User: The target is the NrtR DNA-binding winged helix domain-containing protein from Micrococcales.

Target sequence: MLSVAHITAPPQERLTDIDHDLIVAEAVAALRREYAEHPDPARLLGESFTVLDLHRTHVAIDPTTAHKDAFRRAMLQQLVETDQMELGIVGKPAKLFRRA

Starting binder: MISKFFSKDEKSLEQKIIKAAYKKFAKALGGDIDEKTIKKAKKGLKGFEKELEKNFKEIAKKE

Folding the sequences together gives this model.
Amino acid sequence: MLSVAHITAPPQERLTDIDHDLIVAEAVAALRREYAEHPDPARLLGESFTVLDLHRTHVAIDPTTAHKDAFRRAMLQQLVETDQMELGIVGKPAKLFRRA
Amino acid sequence: MISKFFSKDEKSLEQKIIKAAYKKFAKALGGDIDEKTIKKAKKGLKGFEKELEKNFKEIAKKE
């Protein structure tokens, strides 16, 4: 087996461009990992939100997000119901939640 | 689809999502990024931006 320590030691402009592509991919993956585990961890929806808006936000970031019922079950232990409802649409109001 | 205007808030949410990705990018580089690096990050994140637009369209179709 040949011993391979380094092809090049110093950084190069071409290597820097490759690092940016990898870092972009890691950034997106890190964001998606957080959204797989926690409800709106970047707080894009503010302090309170409906589960519908939460789910839409998660799906937009990560299309592999579970469907509404499974998503609700997975996240509900990290959510606290508020005493408030979201109004301003026709039909029934939706319960507002906050992160536990 | 008549009254559901998720798309009215899409651009604001899309930009917030892109900003969250920028924060992850900056953290991976070890902190704050100067303006030139931010421009490169914006260029590299254009693929993700296009993916987000597709995802929002798919969400709207299912509603």

Advisor: All structures and binding changes here are computational predictions, unconfirmed by measurement.

User: Is predicted binding worse or better with F48W?

Advisor: Far worse. F48, on the binder's second helix, rests against target V28, and with tryptophan no reliable bound structure emerges. The larger ring may not fit there.

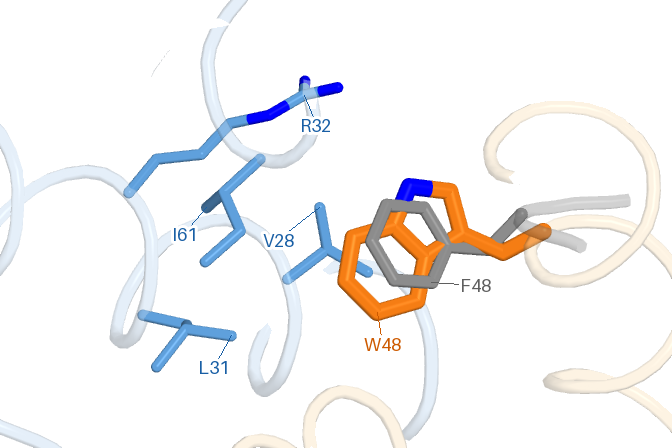
F48W near target V28, L31, R32 and I61, with the old side chain gray, the new one orange and target residues blue. Only one of the repeated predictions is pictured each time, with dashes for its possible hydrogen bonds; some don't hold up in repeat predictions, and the text doesn't count them.

User: Quick question: does E51V improve predicted binding?

Advisor: No, it falls sharply. Binder E51, also on the second helix, forms a salt bridge with target R32. Valine cannot pair with that charge and suits a helix less well, and either could explain why the complex becomes uncertain.

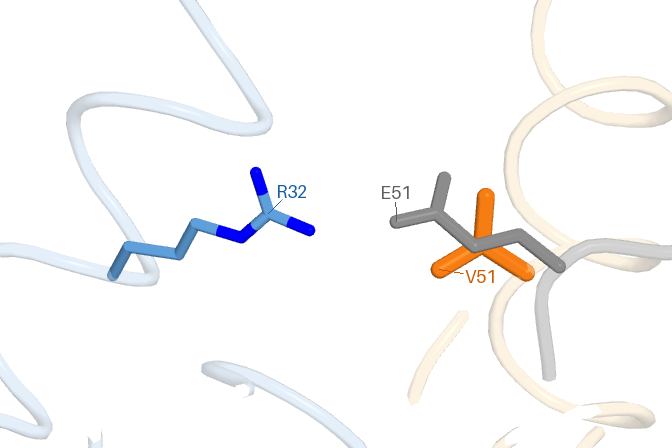
E51V beside target R32.

User: What's the predicted outcome of K40R+E51A+F56I?

Advisor: A large reduction, with no dependable placement of the binder. In the incumbent, still the starting design, K40 lies against target H20 and F56 against target A60. Losing the bridge to target R32 again is a plausible cause, but the three replacements cannot be separated.

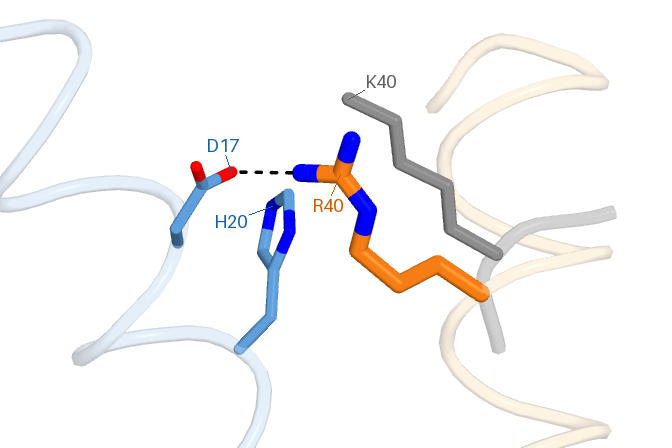
K40R with target D17 and H20.

User: Is binding expected to be worse or better with K40V+L52M?

Advisor: Worse. Binder V40 keeps the contact with target H20, and M52, on the second helix, settles against target A60, which leucine only grazed. However, binder N55 and I59 stop packing on A60, and binder L13 leaves target L44. New contacts elsewhere apparently do not compensate.

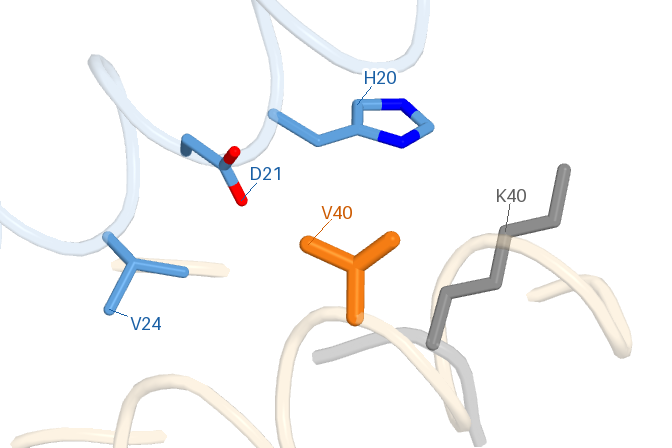
K40V with target H20, D21 and V24.

User: Does K24I+F56L make the modelled binding stronger?

Advisor: No, much weaker, and no convincing complex forms. K24, on the binder's first helix, lays its carbon chain over target A27 and L31 and pairs its charge with target E34. Isoleucine offers no such charge, though removing the binder's F56 ring from target A60 may also matter.

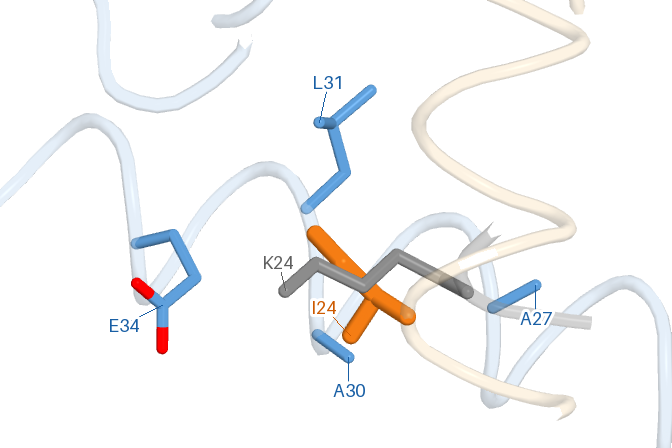
K24I with target A27, A30, L31 and E34.

User: What's the computed outcome of G44L?

Advisor: A reduction. This position on the binder's second helix only brushes target V24, as glycine or leucine, so the added bulk buys little. Elsewhere, binder K16 gains a hydrogen bond to the backbone of target L44, and binder F6 loses target R56. These contacts do not clearly explain the decline.

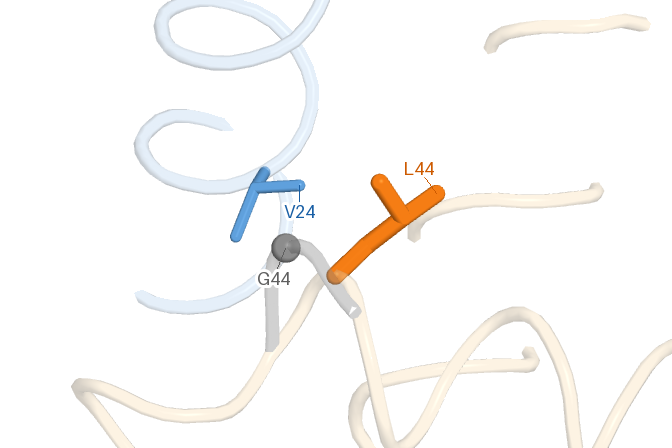
G44L beside target V24.

User: Is predicted binding worse or better with L13T+L45V+I59Y?

Advisor: Far worse, leaving the binder's position unresolved. In the incumbent, L13 on the first helix covers target L44 and T57. On the second, L45 meets target V24, and I59 meets target R56, V59 and A60. Shrinking two nonpolar side chains while enlarging the third probably spoils the fit, but none is individually to blame on this evidence.

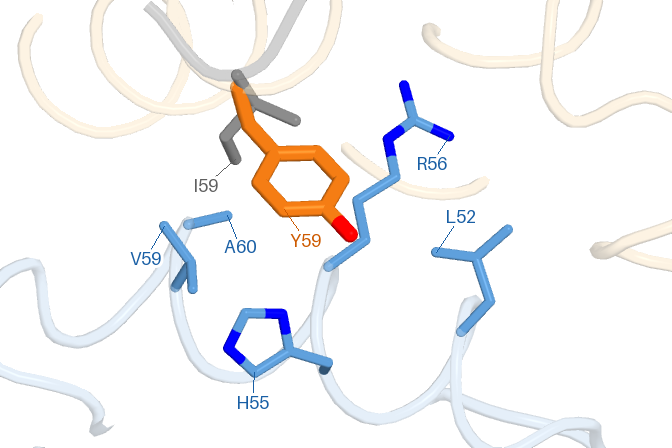
I59Y with target L52, H55, R56, V59 and A60.

User: Does K24P+A28V raise predicted binding?

Advisor: No, it drops steeply, without a trustworthy complex. Proline removes the charge that binder K24 offers target E34 and probably distorts the first helix. Binder A28, a turn along, hardly reaches target I23, and valine's own effect there is unknown.

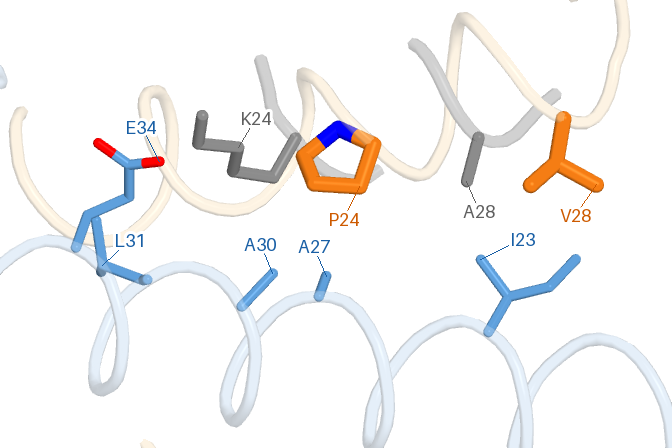
K24P+A28V with target I23, A27, A30, L31 and E34.

User: What's the predicted outcome of D9K?

Advisor: An improvement. Binder D9, early in the first helix, has no lasting contact with the target, whereas K9 forms a salt bridge with target D53. Turning a like charge into an opposite one likely explains the gain. This variant becomes the incumbent.

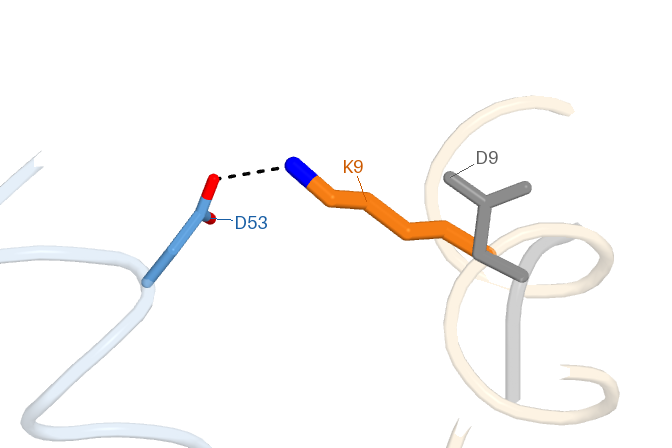
D9K beside target D53.

User: Is modelled binding worse or better with L52P?

Advisor: Far worse, and the bound arrangement is no longer credible. Binder L52 only skims target A60 and I61, so lost contact seems a minor factor. Proline lacks the backbone hydrogen a helix needs and probably disrupts the stretch carrying binder E51 and N55.

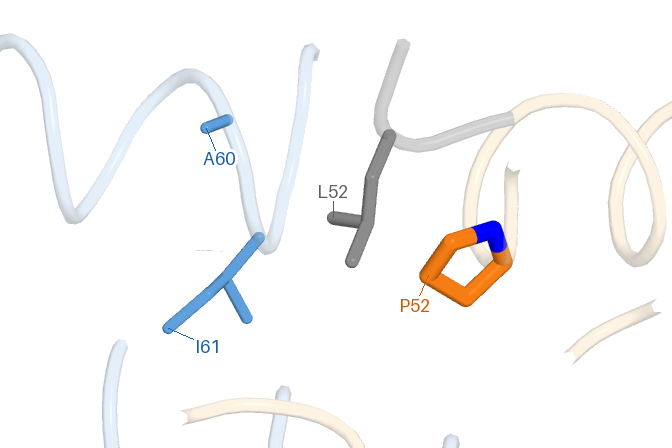
L52P overlaid on the incumbent's pose, with target A60 and I61.

User: Does L52M+N55Y help predicted binding?

Advisor: No, it is much weaker, with no reliable docking. N55, on the binder's second helix, sits against target A60 and hydrogen bonds to its backbone, a close fit that tyrosine is unlikely to reproduce. The earlier variant containing L52M kept a bound structure, which casts suspicion on tyrosine without proving it responsible.

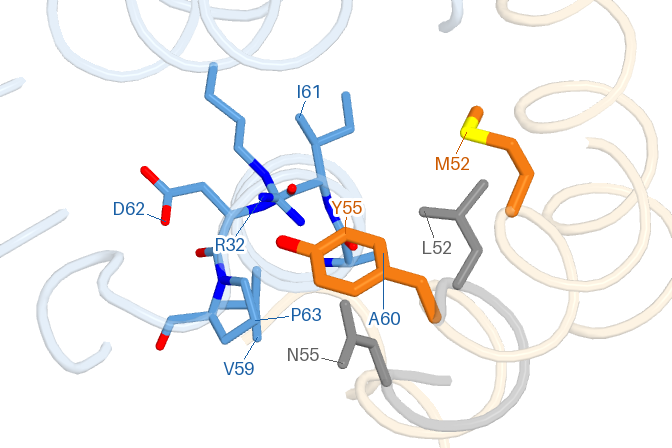
L52M+N55Y overlaid on the incumbent's pose, with target R32, V59, A60, I61, D62 and P63.

User: What's the computed outcome of K24R+L29F+E35K?

Advisor: A large improvement, giving a new incumbent. Binder R24 keeps the bridge to target E34 and covers target A27 and L31, where the preceding incumbent's lysine packs only on A27. On the same helix, F29 just grazes target H20 and I23, with less hold on I23 than leucine had. Position 35, on the second helix, makes no steady contact either way. Arginine is a plausible contributor, but the credit belongs to the set.

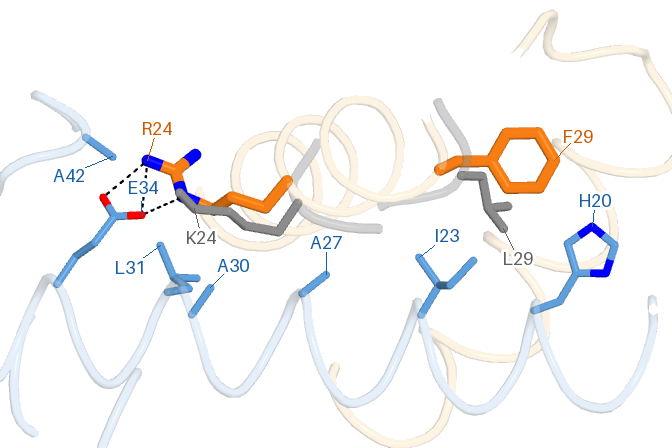
K24R+L29F with target H20, I23, A27, A30, L31, E34 and A42.

User: Is predicted binding worse or better with A21V+E51L+N55W?

Advisor: Far worse, and the complex cannot be placed with confidence. The binder gives up both the E51 bridge to target R32 and the N55 side chain that bonds to target A60's backbone. Valine also adds bulk on the first helix, where A21 lightly touches target A27 and L31. Any of these could contribute.

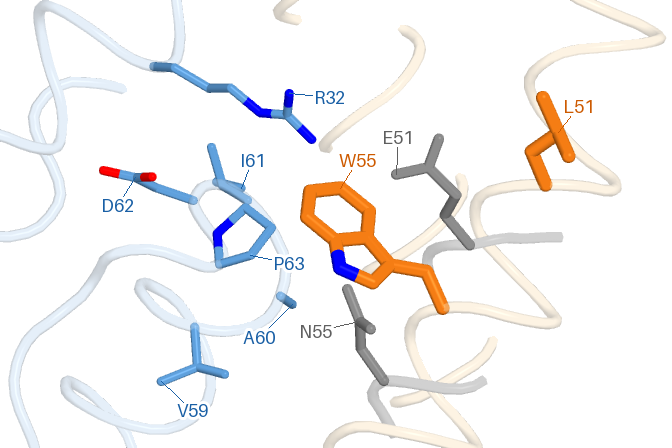
E51L+N55W with target R32, V59, A60, I61, D62 and P63.

User: Does A20P+R24V+I59V strengthen the modelled binding?

Advisor: No, it weakens greatly, and the binder shifts on the target. Proline, within the first helix, loses alanine's faint contact with target L31 and A42. Valine at binder position 24 gives up the bridge to target E34 and only brushes target A30. At binder position 59, the smaller side chain keeps target R56 and A60 but loses target V59. Helix distortion and lost charge pairing may both be involved.

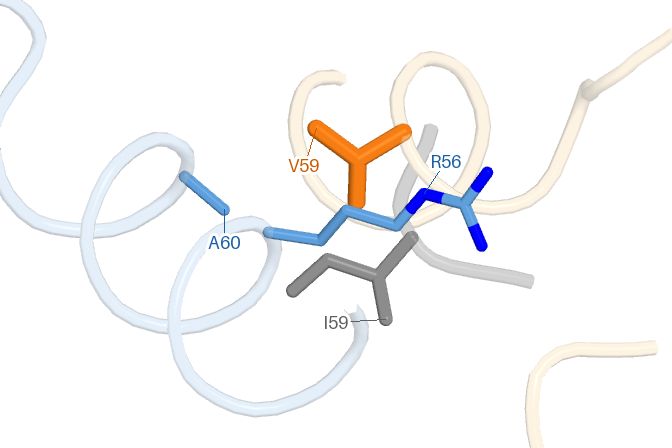
I59V with target R56 and A60, the incumbent overlaid on the variant's pose.

User: What's the predicted outcome of A21I?

Advisor: A large reduction. Isoleucine packs against target A27, V28 and L31, far more than alanine does, but binder I17 loses target L44 and binder F48 loses target L31. The added bulk seems to wedge its neighbours away, so more contact at one position need not mean a better interface.

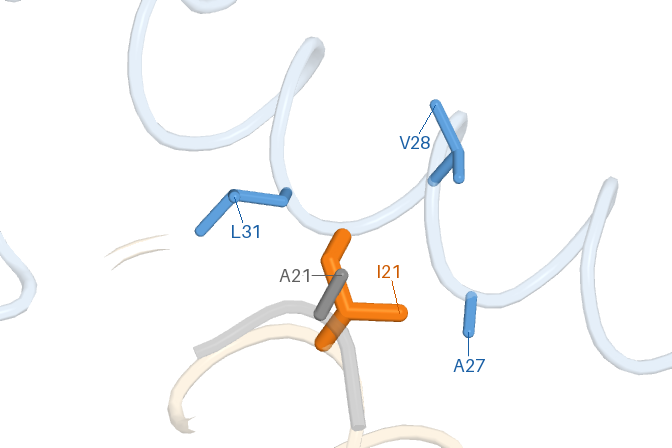
A21I with target A27, V28 and L31.

User: Is binding expected to be worse or better with A28L+T37D?

Advisor: Better, and this variant takes over as incumbent. Binder L28 extends to target E26 and A27, whereas alanine scarcely touched target I23. On the second helix, T37 only grazed target H20, but D37 packs against it, hydrogen bonds to it and forms a salt bridge with target R14. Both replacements add contacts, and their shares are unknown.

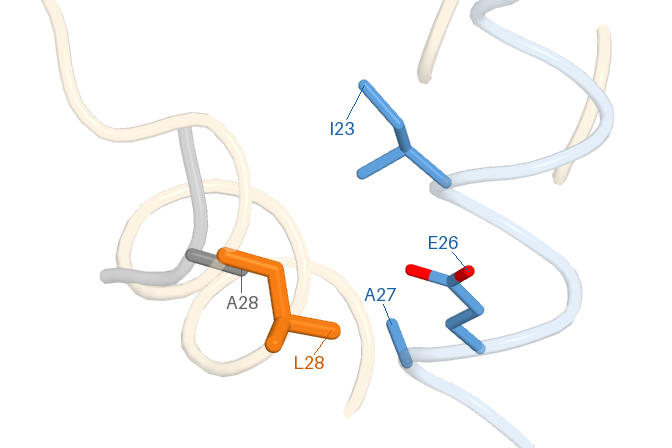
A28L with target I23, E26 and A27.

User: Quick question: does E63Q improve predicted binding?

Advisor: No, it stays about the same, so the incumbent keeps E63. This residue, at the binder's tail, lies against target R56 and forms a salt bridge with it. Glutamine preserves the packing and substitutes a hydrogen bond, suggesting that the charge is dispensable here.

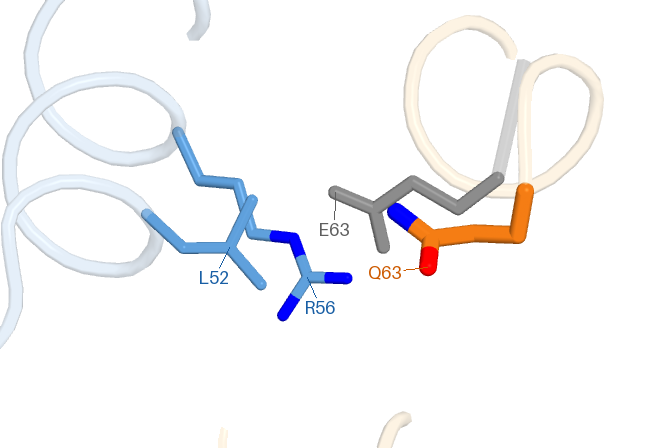
E63Q with target L52 and R56.

User: What's the computed outcome of L13S+N55R?

Advisor: A large reduction, with no well-defined complex. Serine is probably too small and polar to replace binder L13 against target L44 and T57. Arginine is much longer than binder N55 and may not preserve its bond to target A60's backbone. Neither effect is isolated.

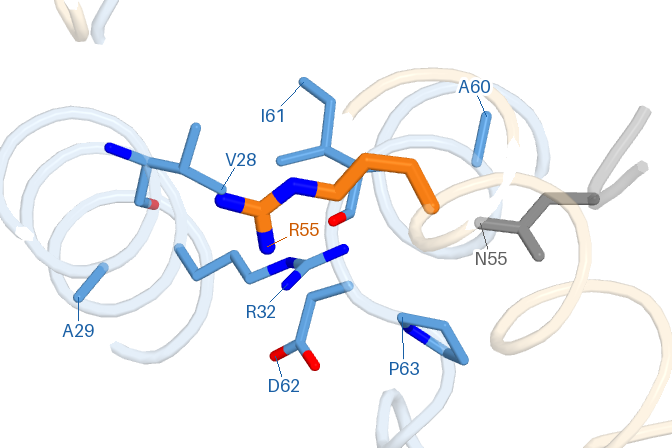
N55R overlaid on the incumbent's pose, with target V28, A29, R32, A60, I61, D62 and P63.

User: Is predicted binding worse or better with A20V+F25M?

Advisor: Far worse. On the binder's first helix, V20 presses on target A42, which alanine only skimmed. M25 keeps the ring's contacts with target I23 and V24 but trades target H20 for A27. Binder R24 also loses target L31, and binder F29 loses target I18. Crowding at position 20, loss of the ring, or both may unsettle this helix.

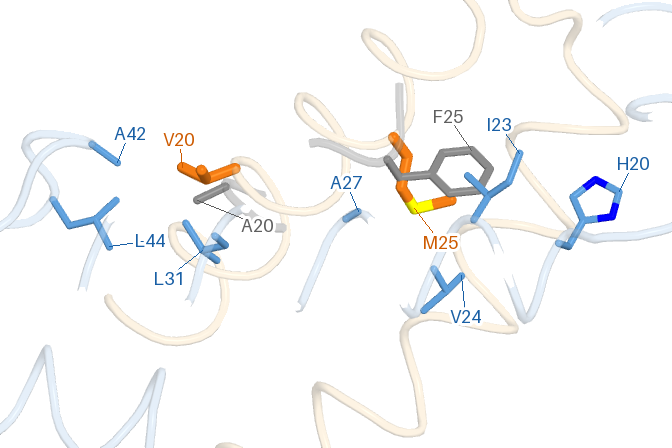
A20V+F25M with target H20, I23, V24, A27, L31, A42 and L44.

User: Which design comes out best overall?

Advisor: The one carrying D9K+K24R+A28L+L29F+E35K+T37D. It is predicted to bind far better than the starting design, with a confidently modelled interface.

Final sequence: MISKFFSKKEKSLEQKIIKAAYKRFAKLFGGDIDKKDIKKAKKGLKGFEKELEKNFKEIAKKE

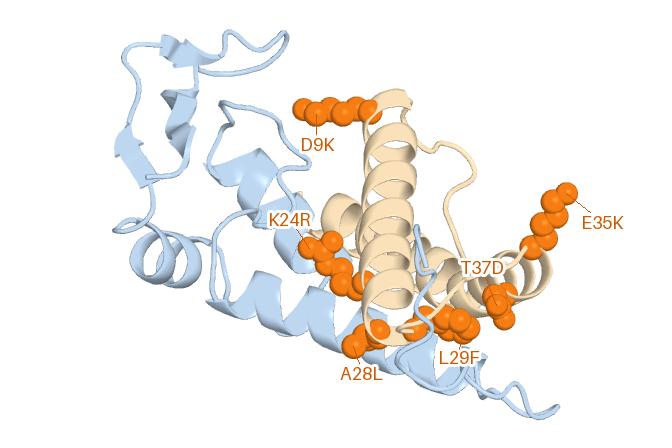
The final complex, with the target pale blue, the binder pale orange and side chains that differ from the start as orange spheres.

User: What does this target want from a binder?

Advisor: The predictions favor two intact helices presenting a closely fitted nonpolar face. On the first, binder L13 and I17 cover target L44, T57 and I61, while F25, L28 and F29 cover the target's surface from I18 to A27. On the second, binder L45 and F48 meet target V24, V28 and L31, and F56 and I59 gather around target A60. Most of these positions were changed only in combination, if at all, so their individual requirements are less certain.

Around that face, the predictions favor matched charges: binder K9 with target D53, binder R24 with target E34, binder D37 with target R14 and H20, and binder E51 with target R32. They also favor keeping binder N55 for its bond to target A60's backbone, while binder position 63 accepts glutamate or glutamine.

They disfavor proline within either helix, nonpolar replacements for binder R24 or E51, small polar residues at binder position 13, and extra bulk at binder positions 21, 44 and 48, and possibly 20 and 55.